Student: The target is the tail terminator from an unclassified Caudoviricetes virus: MVDKHITYSDIERDSLASAFSFVMDYVDEFEAPTIAIVGYRRYSSEDDLADDTGGELMFSVSVSGDVN

The starting minibinder is: SSSSTIAVVKIRKKASLGVGGVLSEAETVEIVGVAKKKKGTKANIPITIKISKKLLKAIEEDEDGELIEAILELFEEAEEELEELLEELEEEEQ

Predicted structure:
């Protein structure tokens, strides 16, 4: 028996639409995929984080599961 | 008398999405955020967006991007709620 569990992932997608585009590229390879999109803010410095200044909304994304 | 501040706040939002002419049925999305408090200032808050394959298909067919914008609004609402909860915890430590 061969293990056929696969994960496709990426980080720092700069829009939710881009994250969904990544999912759509891979989701049809799986019959019952696990889809995770995690939104977070990226700051240029620790001072910017503390002041909540210039935080860029980024998305990490993964599609995983057993392959057909 | 703790030398560090640790708070864990969790929210769970669930919403029905029925926007655009592509959807004939309401679709649901779930937003889960977990925040940890560090310095009494804003924390970097990862928020997970849980979607179904059915909702993915609706998003794919929505060329105007209305569903994606609706989900982004829910994300931003979750961020604001988590920030408010963190501020409440900071005030309680006075």
């Amino acid at each position: 028996m061969v293990d056929k569990h696969i994960t496709y992932s990426d980080i720092e997608r700069d829009s939710l639409a881009s994250a969904f585009s990544f999912v759509m590229d891979y989701v049809d390879e799986f019959e019952a995929p696990t889809i995770a999109i995690v939104g977070y803010r990226r700051y240029s410095s620790e001072d910017d984080l503390a002041d909540d200044t210039g935080g860029e909304l980024m998305f990490s994304v993964s599609v995983s599961g057993d392959v057909n | 008398s703790s030398s560090s501040t640790i708070a864990v706040v969790k929210i769970r939002k669930k919403a029905s999405l029925g926007v655009g002419g592509v959807l004939s049925e309401a679709e649901t999305v779930e937003i889960v955020g977990v925040a940890k408090k560090k310095k009494g200032t804003k924390a970097n808050i990862p928020i997970t967006i849980k979607i179904s394959k059915k909702l993915l298909k609706a998003i794919e067919e929505d060329e105007d991007g209305e569903l994606i914008e609706a989900i982004l609004e829910l994300f931003e609402e979750a961020e604001e709620e988590l920030e408010e909860l963190l501020e409440e915890l900071e005030e309680e430590e006075q």

Tutor: All structures and binding effects here are predicted by a model, not measured in a laboratory.

Student: What happens with binder swaps I to Y at position 47 and L to D at position 56?

Tutor: Predicted binding is much weaker, with no reliable placement. I47, in strand 3, made a backbone hydrogen bond to target G39. L56, in helix 1, lay against target F20, V23, M24 and V27. Burying a charge there is probably costly, though either swap could be responsible.

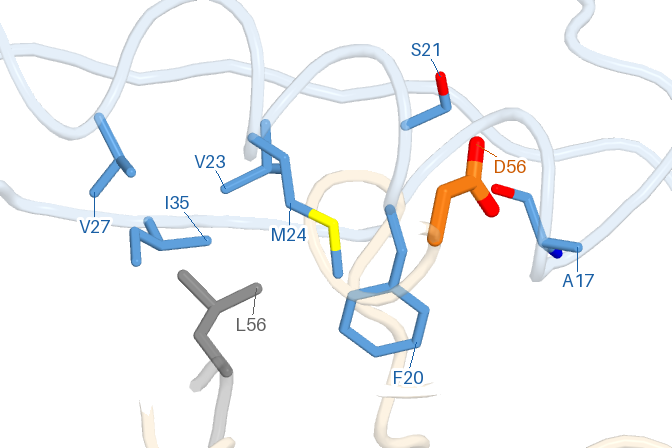
L to D at position 56, overlaid on the earlier pose near target F20, V23, M24 and V27, with the old side chain gray, the new orange and the target blue. Throughout, dashed lines are the polar contacts of just the one model drawn; a bond that most other predictions lack is treated as absent in the text.

Student: What about L to P at position 56 and I to K at position 59?

Tutor: The predicted effect is strongly negative, and the pose is uncertain. Both original residues touched target F20 and M24. Proline may disrupt helix 1, while lysine brings charge to an oily surface.

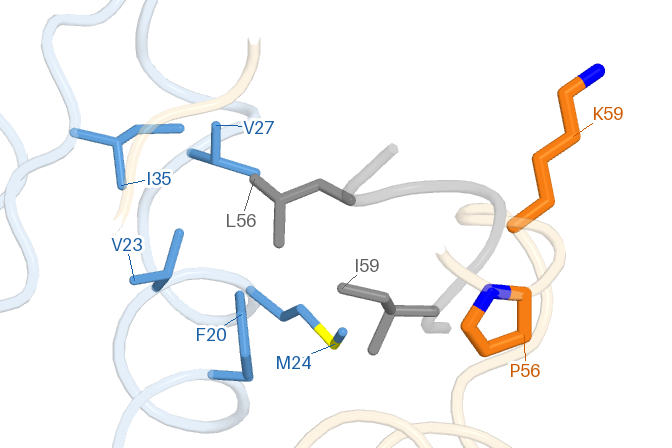
L to P at position 56 and I to K at position 59, overlaid on the earlier pose near target F20 and M24.

Student: And L to R at position 56, I to V at position 59 and E to N at position 83?

Tutor: Predicted binding is weaker. The binder shifts, with R56 against target V27 and P33, and V59 keeping only M24. In helix 2, N83 trades a repulsion from target D52 for contact with L57. Both helix 1 positions lose target F20, which may outweigh that relief.

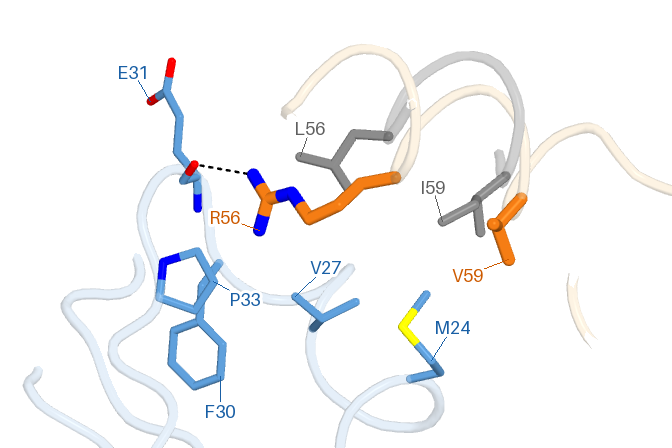
L to R at position 56 and I to V at position 59 near target M24, V27 and P33, with the old binder overlaid on the new pose.

Student: Next is I to Q at position 47, I to V at position 49 and L to F at position 72.

Tutor: This variant's predicted binding is far weaker, without a dependable pose. I47 and I49 paired with the target's strand at G39 and I37, while L72, in helix 2, grazed target L16, L57 and F59. Altering two strand residues might unsettle the pairing.

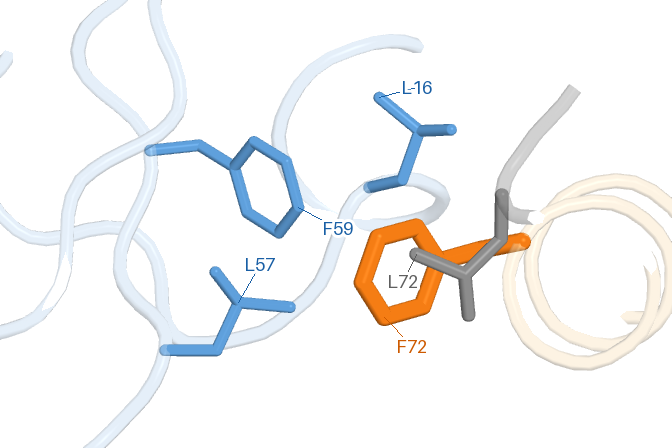
L to F at position 72, beside target L16, L57 and F59.

Student: How about L to V at position 56 and I to V at position 68?

Tutor: Predicted binding is stronger, so this becomes the incumbent. V56 keeps just target V23, and V68, in helix 2, keeps L16 and F20 but loses A17. Both remain hydrophobic, but fewer contacts do not explain the gain.

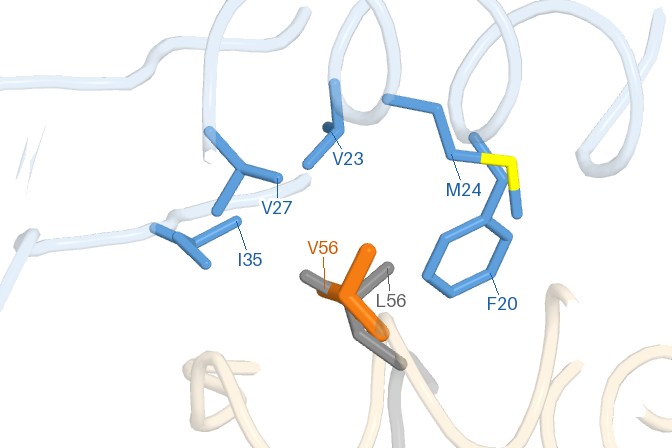
L to V at position 56, beside target F20, V23, M24 and V27.

Student: What of K to R at position 57 and E to K at position 60?

Tutor: Predicted binding is essentially unchanged, and the incumbent stays. On helix 1, R57 loses lysine's salt bridge to target D28, while K60 still rests on M24. Neither that bridge nor the charge at 60 seems decisive.

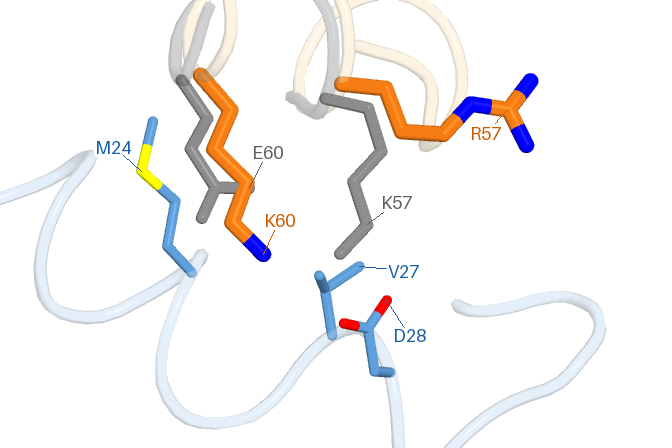
K to R at position 57 and E to K at position 60, near target M24 and D28.

Student: Then I to A at position 47, K to E at position 57 and V to L at position 68?

Tutor: The predicted effect is negative. A47 keeps the backbone bond to target G39, and L68 regains A17, but binder I71 loses target F20. E57 also puts a negative charge beside target D28, a plausible penalty.

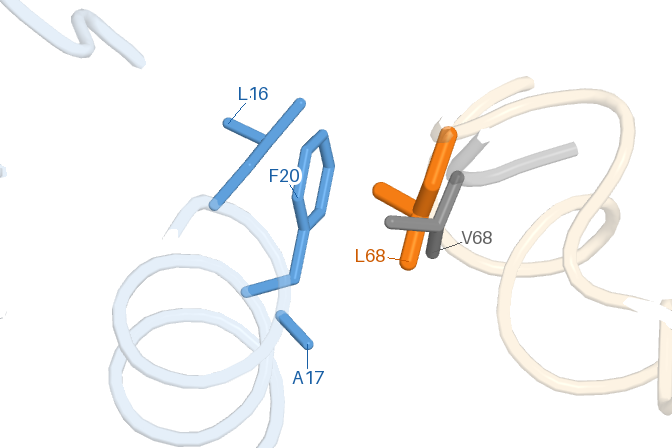
V to L at position 68, beside target L16, A17 and F20.

Student: And P to K at position 46, I to E at position 51 and E to L at position 60?

Tutor: Much weaker binding is predicted. K46, in a loop, makes firmer contact with target V38, and L60 retains M24. However, E51 in strand 3 loses isoleucine's packing against target F20 and I35, and its backbone bond to I35. A charge in that hydrophobic spot is the likeliest cause.

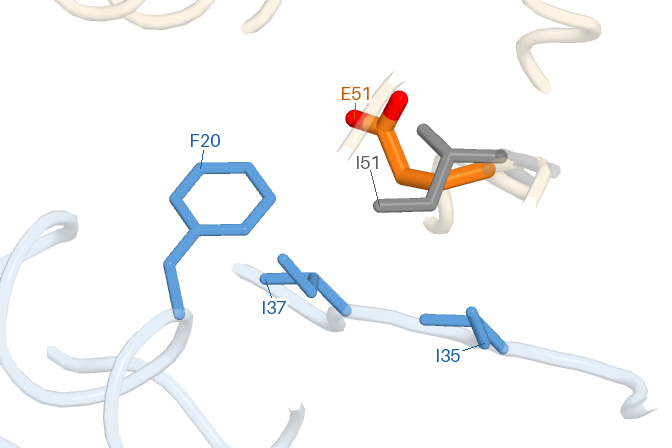
I to E at position 51, beside target F20, I35 and I37.

Student: What about S to A at position 16, T to P at position 48 and K to Y at position 50?

Tutor: The predicted effect is heavily negative, leaving no trustworthy pose. S16, in strand 1, had no lasting contact. In strand 3, T48 touched target V38, and K50 brushed I35 and A36. Proline lacks a backbone NH and suits strands poorly, so P48 is my suspect.

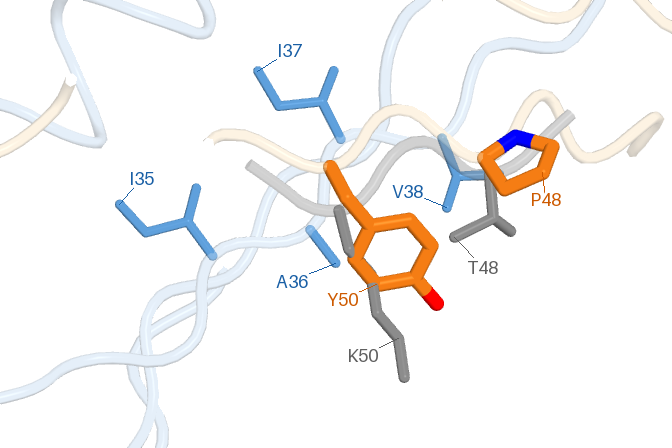
T to P at position 48 and K to Y at position 50, near target I35, A36 and V38.

Student: Next, I to K at position 49 and I to K at position 59?

Tutor: Predicted binding is far weaker, and the binder has no settled position. I49 paired with target I37, and I59 covered F20 and M24. Lysines probably fit this nonpolar interface badly.

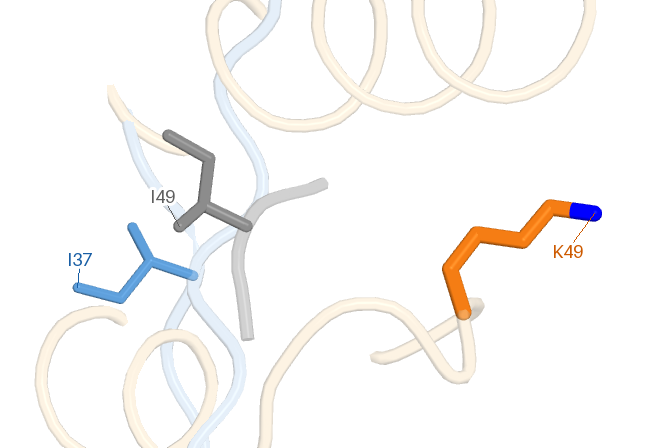
I to K at position 49, overlaid on the earlier pose beside target I37.

Student: How about R to Q at position 12, V to L at position 19 and K to Y at position 50?

Tutor: The predicted effect is positive, and all three carry forward. Positions 12 and 19, in strand 1 and a loop, make no steady contact before or after. Y50 lies against target T34 and A36, where lysine made only glancing contact. Its broad ring plausibly helps, though it is not tested alone.

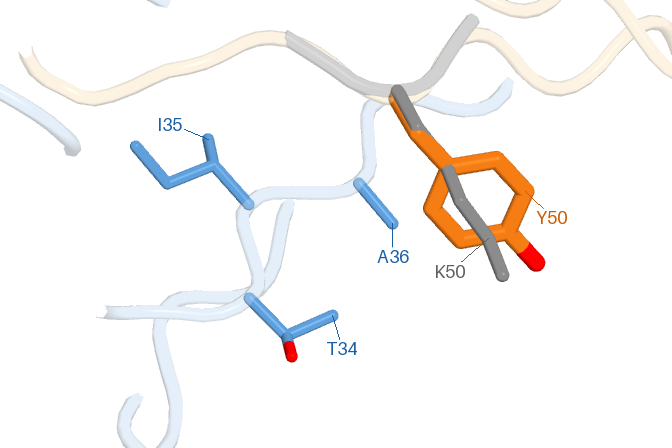
K to Y at position 50, beside target T34, I35 and A36.

Student: And I to S at position 45 with K to D at position 53?

Tutor: Predicted binding is much weaker, with no convincing pose. Loop residue I45 only skimmed target G39, but K53, in helix 1, lay along V27 and P33 and hydrogen-bonded to F30's backbone. Short, negative aspartate probably cannot do either job.

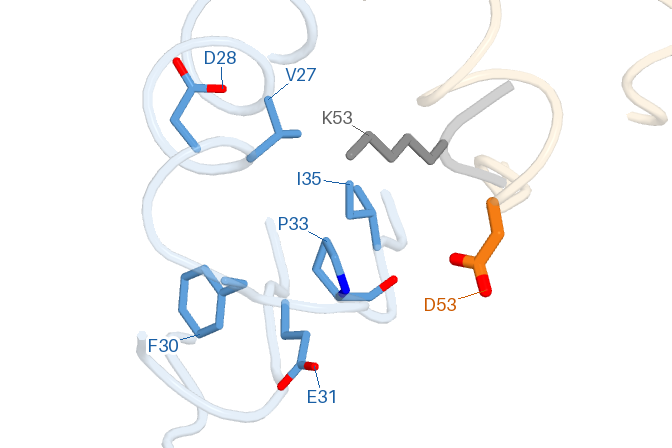
K to D at position 53, near target V27, F30 and P33.

Student: What of P to N at position 46, I to L at position 59 and E to D at position 79?

Tutor: The predicted effect is about neutral, so none is kept. N46 stays peripheral, and L59 holds target F20 but loses M24. D79, in helix 2, loses the salt bridge to target R41, and binder K42 loses its bridge to target D52. New contacts from binder V56 and V68 to target V27 and F20 may compensate.

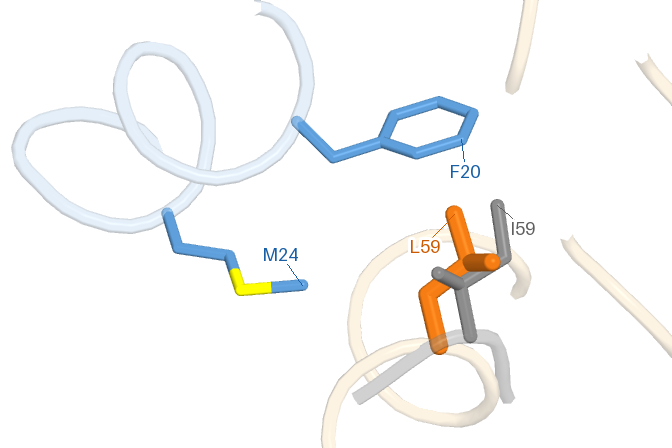
I to L at position 59, beside target F20 and M24.

Student: Then I to E at position 47, I to M at position 49 and Y to S at position 50?

Tutor: Far weaker binding is predicted, and placement is unreliable. The originals paired with target G39 and I37 and covered T34 and A36. Losing two strand-favoring isoleucines and the ring may undermine strand 3.

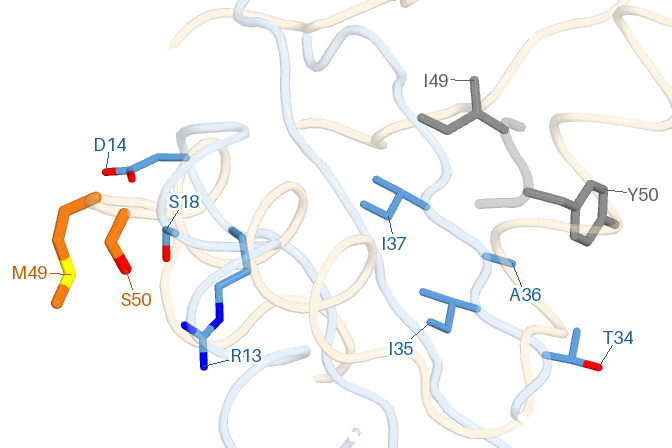
I to M at position 49 and Y to S at position 50, overlaid on the earlier pose near target T34, A36 and I37.

Student: What about I to T at position 49, L to Y at position 72 and E to Q at position 79?

Tutor: Predicted binding comes out weaker. T49 keeps the backbone bond to target I37, and Y72 packs more closely against L57 and F59. Q79 loses target R41, though binder E76 takes over the salt bridge. The contacts offer no clear explanation, but polar threonine may suit this site less well.

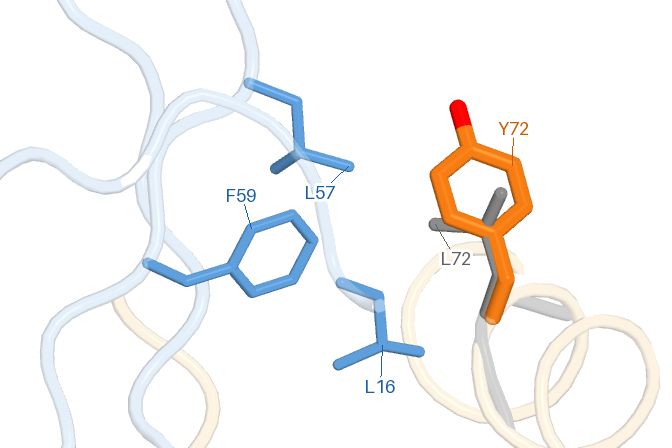
L to Y at position 72, beside target L16, L57 and F59.

Student: And T to F at position 48, I to F at position 49 and F to T at position 75?

Tutor: The predicted effect is strongly negative, with no credible pose. T48 and I49 met target V38 and I37, while F75, in helix 2, spanned L16, I37, G39 and F59. Threonine likely leaves that hollow underfilled, and the new rings may crowd the strand.

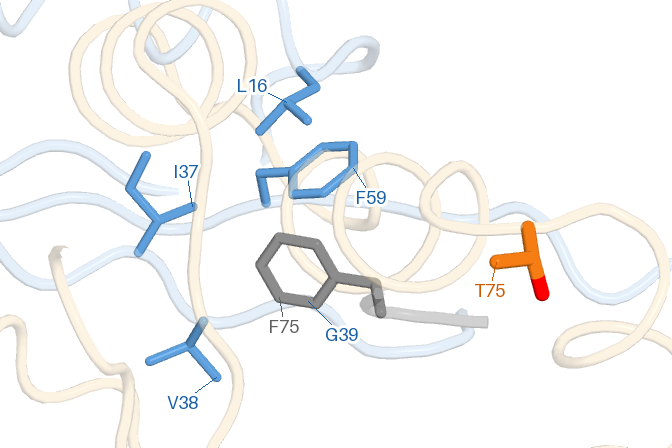
F to T at position 75, overlaid on the earlier pose near target L16, I37, G39 and F59.

Student: How about G to S at position 18, N to D at position 44 and K to Y at position 57?

Tutor: Stronger binding is predicted, making this the incumbent. S18, in strand 1, stays off the target, and loop residue D44 loses a faint contact with target R41. Y57 replaces the salt bridge to target D28 with a hydrogen bond plus packing. That may help, but binder V68 also regains target F20, and E83's repulsion from target D52 disappears.

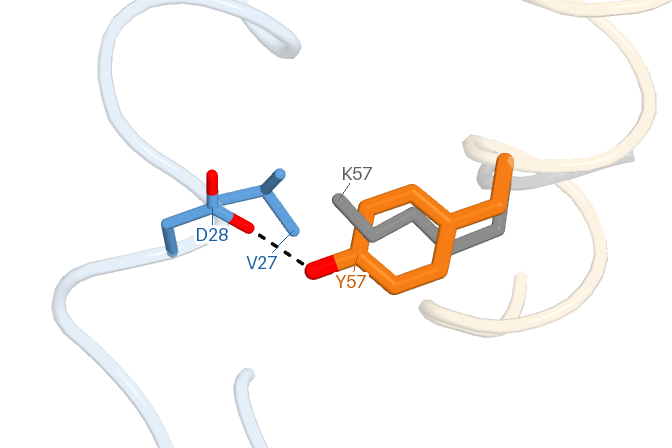
K to Y at position 57, beside target V27 and D28.

Student: What of K to F at position 42, I to F at position 51 and E to Q at position 60?

Tutor: Predicted binding barely changes, so the incumbent stays. Loop residue F42 keeps target L49 but loses Y43 and the D52 salt bridge. F51 adds target I37 to F20 and I35, and Q60 retains M24. Binder V68 loses target F20 and E83's repulsion returns, so gains and losses may cancel.

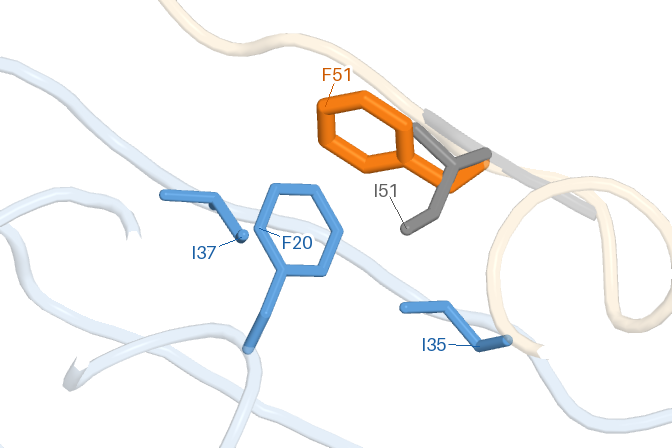
I to F at position 51, beside target F20, I35 and I37.

Student: Which design is best overall?

Tutor: The incumbent carrying Q12, S18, L19, D44, Y50, V56, Y57 and V68. Its modelled interface is confident, and its predicted binding is much stronger than the starting design's: SSSSTIAVVKIQKKASLSLGGVLSEAETVEIVGVAKKKKGTKADIPITIYISKKLVYAIEEDEDGELVEAILELFEEAEEELEELLEELEEEEQ

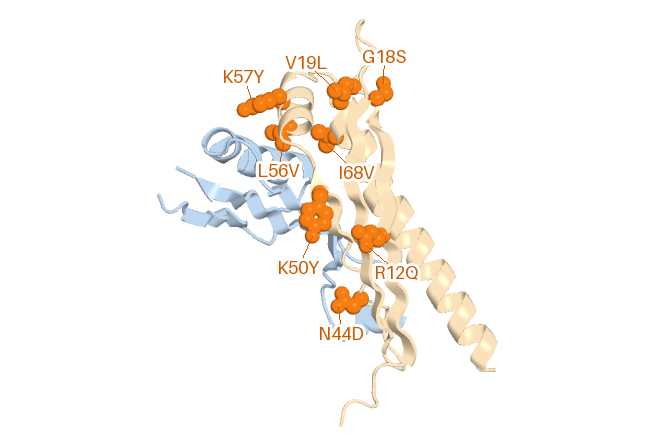
The final complex, with the target pale blue, the binder pale orange and side chains differing from the start as orange spheres.

Student: So what does this target want from a binder?

Tutor: The predictions favor a strand whose backbone pairs with target G39, I37 and I35, using isoleucines at binder positions 47, 49 and 51, though phenylalanine seems tolerated at 51. They also favor hydrophobic cover for target L16, F20, V23 and M24, from modest side chains at binder positions 56, 59, 68 and 71 and a large ring at 75.

Around that core, the favored binder has Y50 over target T34 and A36, K53 reaching F30's backbone, and Y57 against D28. Position 60 and the salt bridges from 42 and 79 look more forgiving.

The predictions disfavor charges at binder positions 49, 51, 56 and 59, acids at 53 and 57, and proline within strand 3 or helix 1. Since every variant combines swaps, each single-position preference remains an inference.